# A nanobody against a Bacteroidota HEAT repeat protein

A glutamate sits partway along one helix of this HEAT repeat protein from Bacteroidota, with a tryptophan one turn away, and the starting nanobody reaches across both. All structures and binding outcomes here are computed, not measured.

Target: MCIDKVLSDIIAIKNGFQHILDGADGILSTYSKEQCFEFALELFKHEAYQARMLATTVLGRLATTNDDALYFLKEQVSTDENWRVQEMLAKAFDEVCKRRGYEMSLSLIEEWINDDNRM

Starting nanobody: QVQLVESGGGLVQAGGSLRLSCAASGFTSSDYSVYWYRQAPGKEREWVAAIYSSGGFTRYADSVKGRFTISRDNAKNTVYLQMNSLKPEDTAVYYCNVKVYDDDDDWYEYWGQGTQVTVSA

Numbering is sequential along each chain, not by an antibody scheme. Each round mutates the template, the best design so far. Mutated residues are the binder's, and the residues they touch are the target's.

## CDR2 and the loops beside it

Is leucine in place of Tyr52 predicted to be better, worse or the same for binding? This CDR2 tyrosine rests against Gln86, Glu87 and Ala90.

Prediction: Worse. Leucine keeps only Ala90, probably because it covers less of the helix than a ring does.

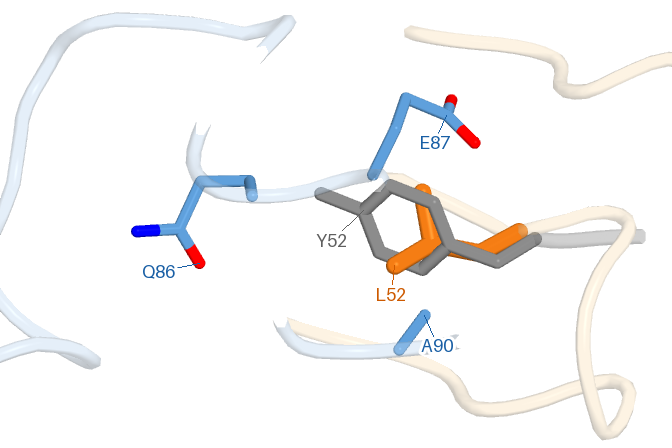
Leucine in place of Tyr52 near Gln86, Glu87 and Ala90, with the old side chain gray, the new one orange and target residues blue. Dashes in these pictures mark polar contacts in a single prediction; the text goes by what most predictions agree on, which may be fewer bonds.

Do tyrosine in place of Ser54 and serine in place of Tyr101 strengthen predicted binding? Ser54 (CDR2) touches Ala90 and Lys91, while Tyr101 (CDR3) touches Phe17 and Lys91.

Prediction: Yes, binding strengthens, and the pair enters the template. Tyr54 adds Asp94, Ser101 keeps only Phe17, and the binder's Trp107 gains a backbone hydrogen bond to the target's Asn15. Wider coverage of the helix may help, but neither mutation is tested alone.

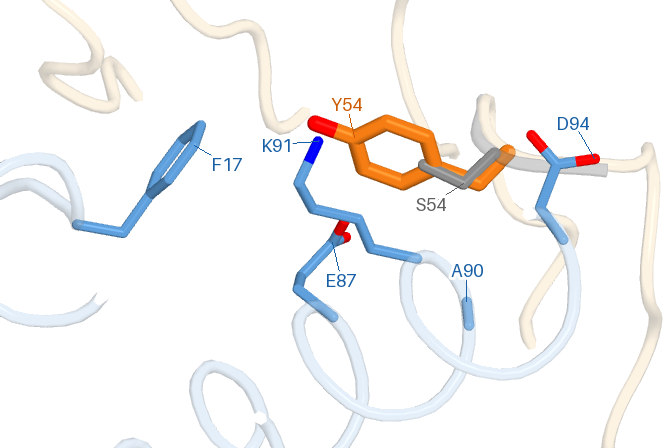
Tyrosine in place of Ser54, with the target's Ala90, Lys91 and Asp94.

What is the predicted outcome of tryptophan in place of Tyr54? The tyrosine lies against Ala90, Lys91 and Asp94.

Prediction: A reduction in binding. Tryptophan trades Asp94 for Phe17, and its bulkier ring may sit less comfortably here.

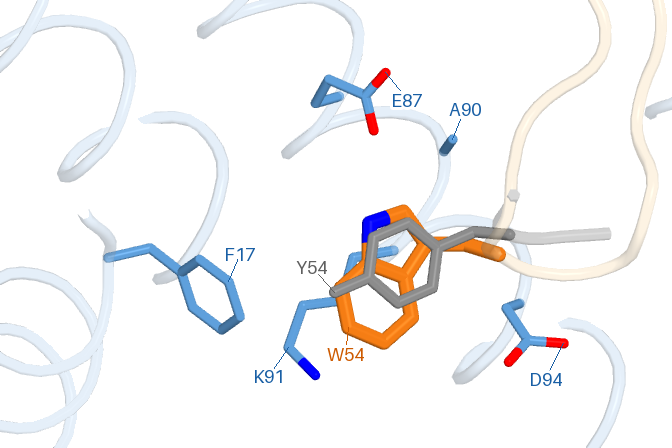
Tryptophan in place of Tyr54, with the target's Phe17, Ala90, Lys91 and Asp94.

## Around the target's Trp83 and Glu87

Does threonine in place of Ser33 rank better, worse or the same? This CDR1 serine hydrogen-bonds to Glu87.

Prediction: Far worse. The bond survives and threonine presses against Glu87, but the nanobody shifts, and its Tyr35 leaves the target's Trp83. There seems to be little room for an extra methyl group.

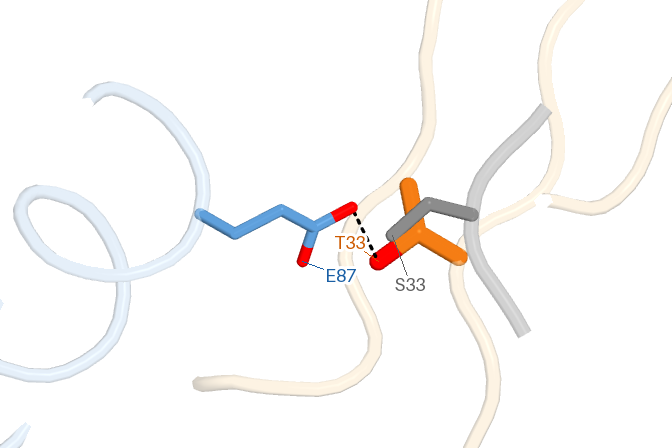
Threonine in place of Ser33, beside the target's Glu87.

Is stronger binding expected from glycine in place of Tyr35? This CDR1 tyrosine leans on Trp83 and hydrogen-bonds to Glu87.

Prediction: No, binding weakens greatly. Glycine makes no lasting contact, and the binder's Trp107 loses the target's Asn15 and Gly16. Removing both ring and hydroxyl probably leaves a gap at the center of the interface.

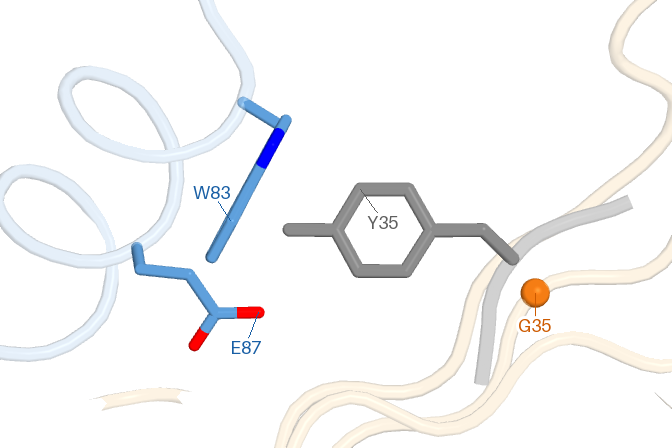
Glycine in place of Tyr35, with the target's Trp83 and Glu87.

How does valine in place of Trp107 affect modelled binding? This CDR3 tryptophan nestles among Gly16, Phe17, Met53, Trp83, Arg84, Glu87 and Met88, and its backbone bonds to Asn15.

Prediction: A large reduction. Valine touches only Asn15 and Trp83, and the nanobody moves. It is presumably too small to fill the space.

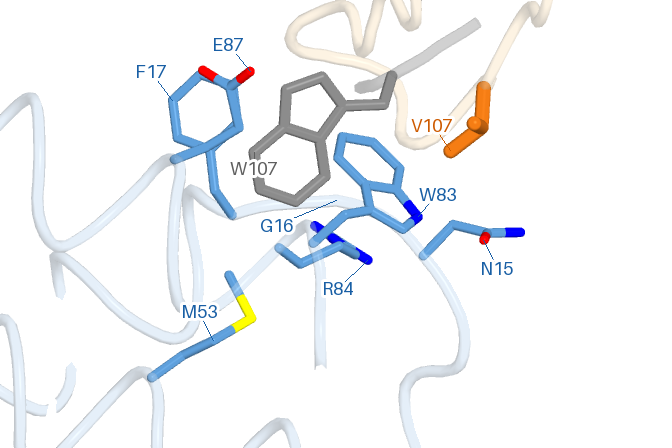
Valine in place of Trp107, with the target's Phe17, Met53, Trp83, Arg84 and Glu87.

Are threonine in place of Tyr35 and isoleucine in place of Ser101 better, worse or the same together? Tyr35 engages Trp83 and Glu87, and Ser101 touches Phe17.

Prediction: Far worse. Isoleucine keeps Phe17, but threonine, despite its hydroxyl, holds neither of the tyrosine's partners. The resemblance to the glycine result suggests that position 35 is the problem.

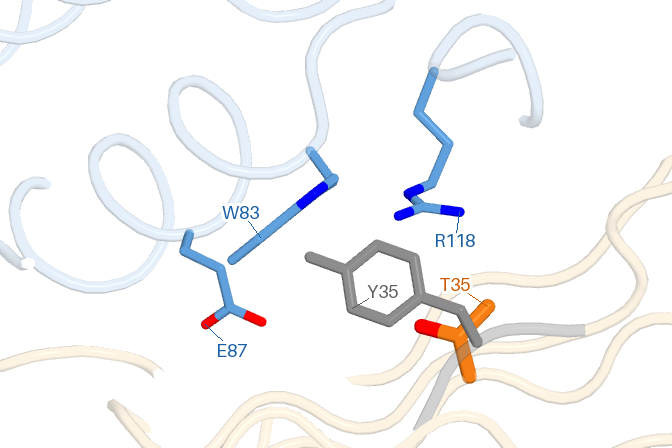
Threonine in place of Tyr35, with the target's Trp83 and Glu87.

## The rim and center of the site

Does threonine in place of Asp106 bring stronger predicted binding? This CDR3 aspartate only grazes Asn15 and Gly16.

Prediction: No, binding about matches the template, which stays as it is. Threonine grazes the same residues, so this side chain probably contributes little. Elsewhere, the binder's Arg59 loses its bond to the target's Gln86 at no evident cost.

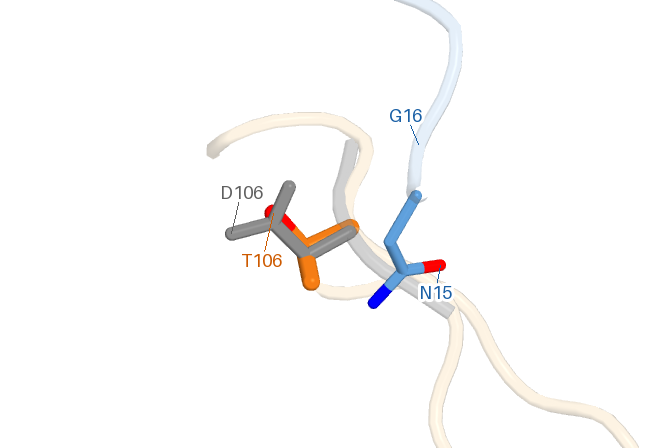
Threonine in place of Asp106, near the target's Asn15 and Gly16.

What is the computed effect of tyrosine in place of Arg59? This CDR2 arginine hydrogen-bonds to Gln86 and the backbone of Ser78.

Prediction: A large reduction, with no reliable binding position found. A rigid ring probably cannot replace arginine's long reach and multiple hydrogen-bond donors.

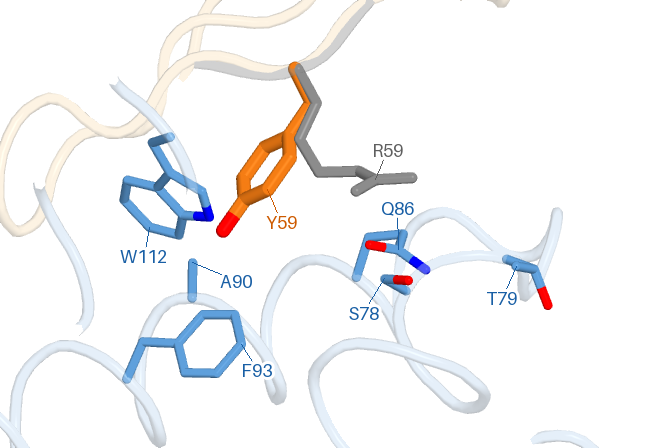
Tyrosine in place of Arg59, overlaid on the template's pose near the target's Ser78, Gln86 and Trp112.

Do aspartate in place of Gly55 and glutamate in place of Asp105 rank better, worse or the same? Gly55 (CDR2) brushes Asp94. Asp105 (CDR3) touches Phe17 and Gln18 and shares a backbone hydrogen bond with Phe17.

Prediction: Far worse, and the variant cannot be placed with confidence. A new negative charge near the target's Asp94 could be repelled, though either mutation may be responsible.

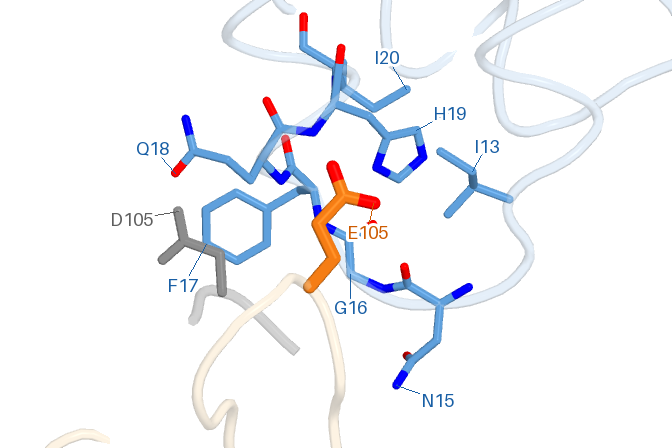
Glutamate in place of Asp105, overlaid on the template's pose near the target's Phe17 and Gln18.

Is lysine in place of Tyr35 expected to strengthen binding? The tyrosine contacts both Trp83 and Glu87.

Prediction: No, binding weakens sharply, and the arrangement of the complex is uncertain. Lysine could in principle pair with Glu87, but like glycine and threonine it lacks the ring that seems to suit Trp83.

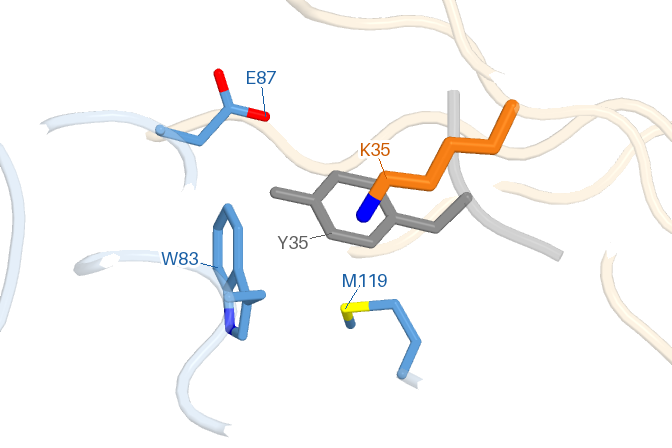
Lysine in place of Tyr35, with the target's Trp83 and Glu87.

## CDR3 and CDR2 across the site

What is the predicted outcome of asparagine in place of Asp105? The aspartate lies against Phe17 and Gln18, bonded backbone to backbone with Phe17.

Prediction: An improvement, which joins the template. Asparagine keeps those contacts and adds a hydrogen bond to Gln18. The likely advantage is a neutral amide of the same size that can donate hydrogen bonds as well as accept them.

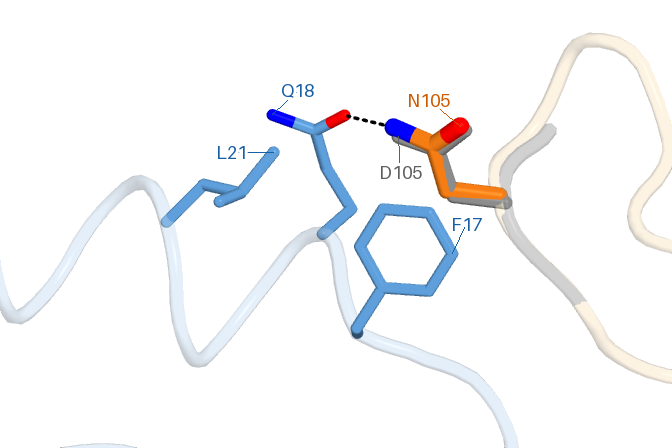
Asparagine in place of Asp105, with the target's Phe17, Gln18 and Leu21.

Are lysine in place of Tyr52 and glutamate in place of Asp106 better, worse or the same? Tyr52 covers Gln86, Glu87 and Ala90, while Asp106 skims Asn15 and Gly16.

Prediction: Worse. Lys52 forms a salt bridge with Glu87 and keeps Ala90, and Glu106 hydrogen-bonds to Asn15. These links may not repay the loss of the ring, which would fit the leucine result, although the two effects are not separated.

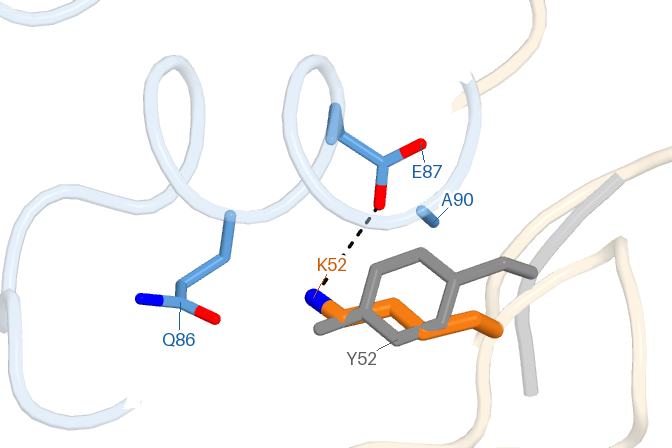
Lysine in place of Tyr52, with the target's Gln86, Glu87 and Ala90.

Do histidine in place of Ser53 and valine in place of Asn105 give stronger modelled binding? Ser53 (CDR2) has no stable target contact, whereas Asn105 touches Phe17 and Gln18 and bonds to both.

Prediction: No, binding weakens greatly. Histidine finds no partner, and valine retains only the backbone bond to Phe17. Losing Gln18 plausibly hurts, but histidine could also disturb its own loop.

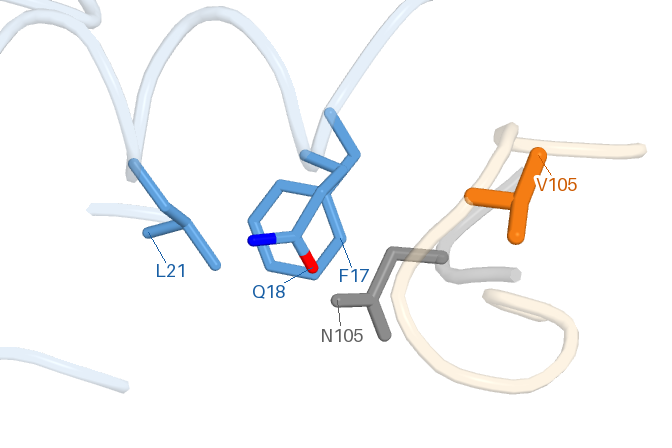
Valine in place of Asn105, with the target's Phe17, Gln18 and Leu21.

What is the expected outcome of phenylalanine in place of Tyr52 with isoleucine in place of Ser101? Tyr52 meets Gln86, Glu87 and Ala90, and Ser101 meets Phe17.

Prediction: An improvement, and both mutations are carried forward. Phe52 keeps the tyrosine's contacts and adds Trp112, while Ile101 stays against Phe17. The binder's Tyr54 also trades Asp94 for Phe17. More nonpolar surface beside the target's aromatic rings may explain the gain, but neither mutation can be credited alone.

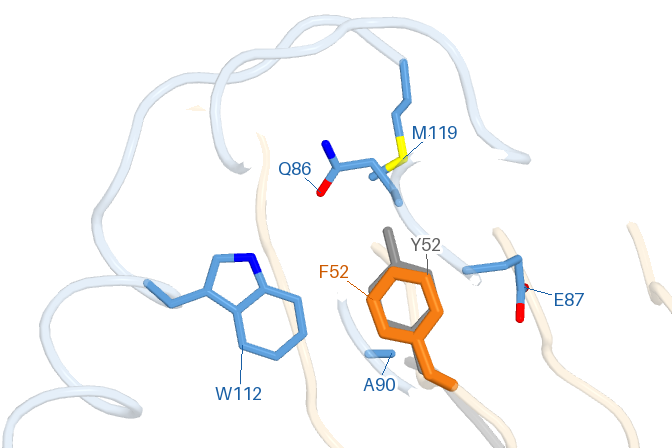
Phenylalanine in place of Tyr52, with the target's Gln86, Glu87, Ala90 and Trp112.

Do valine in place of Thr58 and glutamate in place of Lys99 rank better, worse or the same? Thr58 (CDR2) hardly reaches Ile113, and Lys99 (CDR3) rests on Trp83.

Prediction: Far worse, with no trustworthy model of the complex. Reversing the charge near the target's Trp83 and acidic Glu87 is a plausible cause, though valine may contribute.

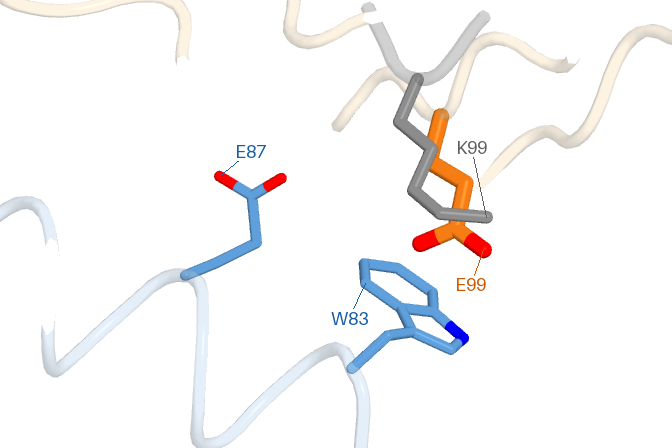
Glutamate in place of Lys99, overlaid on the template's pose near the target's Trp83 and Glu87.

## What the target wants from a binder

The best design carries Phe52, Tyr54, Ile101 and Asn105. It is predicted to bind far better than the starting nanobody, with a confidently modelled interface.

Final nanobody: QVQLVESGGGLVQAGGSLRLSCAASGFTSSDYSVYWYRQAPGKEREWVAAIFSYGGFTRYADSVKGRFTISRDNAKNTVYLQMNSLKPEDTAVYYCNVKVIDDDNDWYEYWGQGTQVTVSA

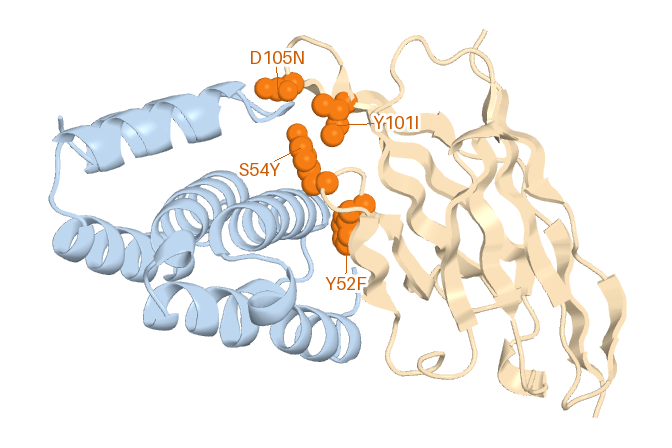
The final complex, with the target pale blue, the binder pale orange and side chains that differ from the start as orange spheres.

Around the target's Trp83 and Glu87, the predictions favor a binder with a large tryptophan at 107, a tyrosine at 35 that both packs and hydrogen-bonds, and a small serine at 33. Along the helix toward Ala90 and Lys91, they favor phenylalanine or tyrosine at 52 and tyrosine over tryptophan at 54. The binder's Phe57, never mutated, extends this aromatic surface to the target's Phe93, Ile109 and Trp112.

At the edges, the predictions favor arginine at 59 for its hydrogen bonds and asparagine at 105 for the target's Gln18. Isoleucine at 101 and lysine at 99 appear to suit the target's Phe17 and Trp83, respectively, though both are tested only in paired mutations.

The computed results argue against removing the rings at 35, 52 or 107, even for a possible salt bridge, and against adding bulk at 33. Less certainly, they discourage new negative charges at 55 and 99, near the target's own acidic residues.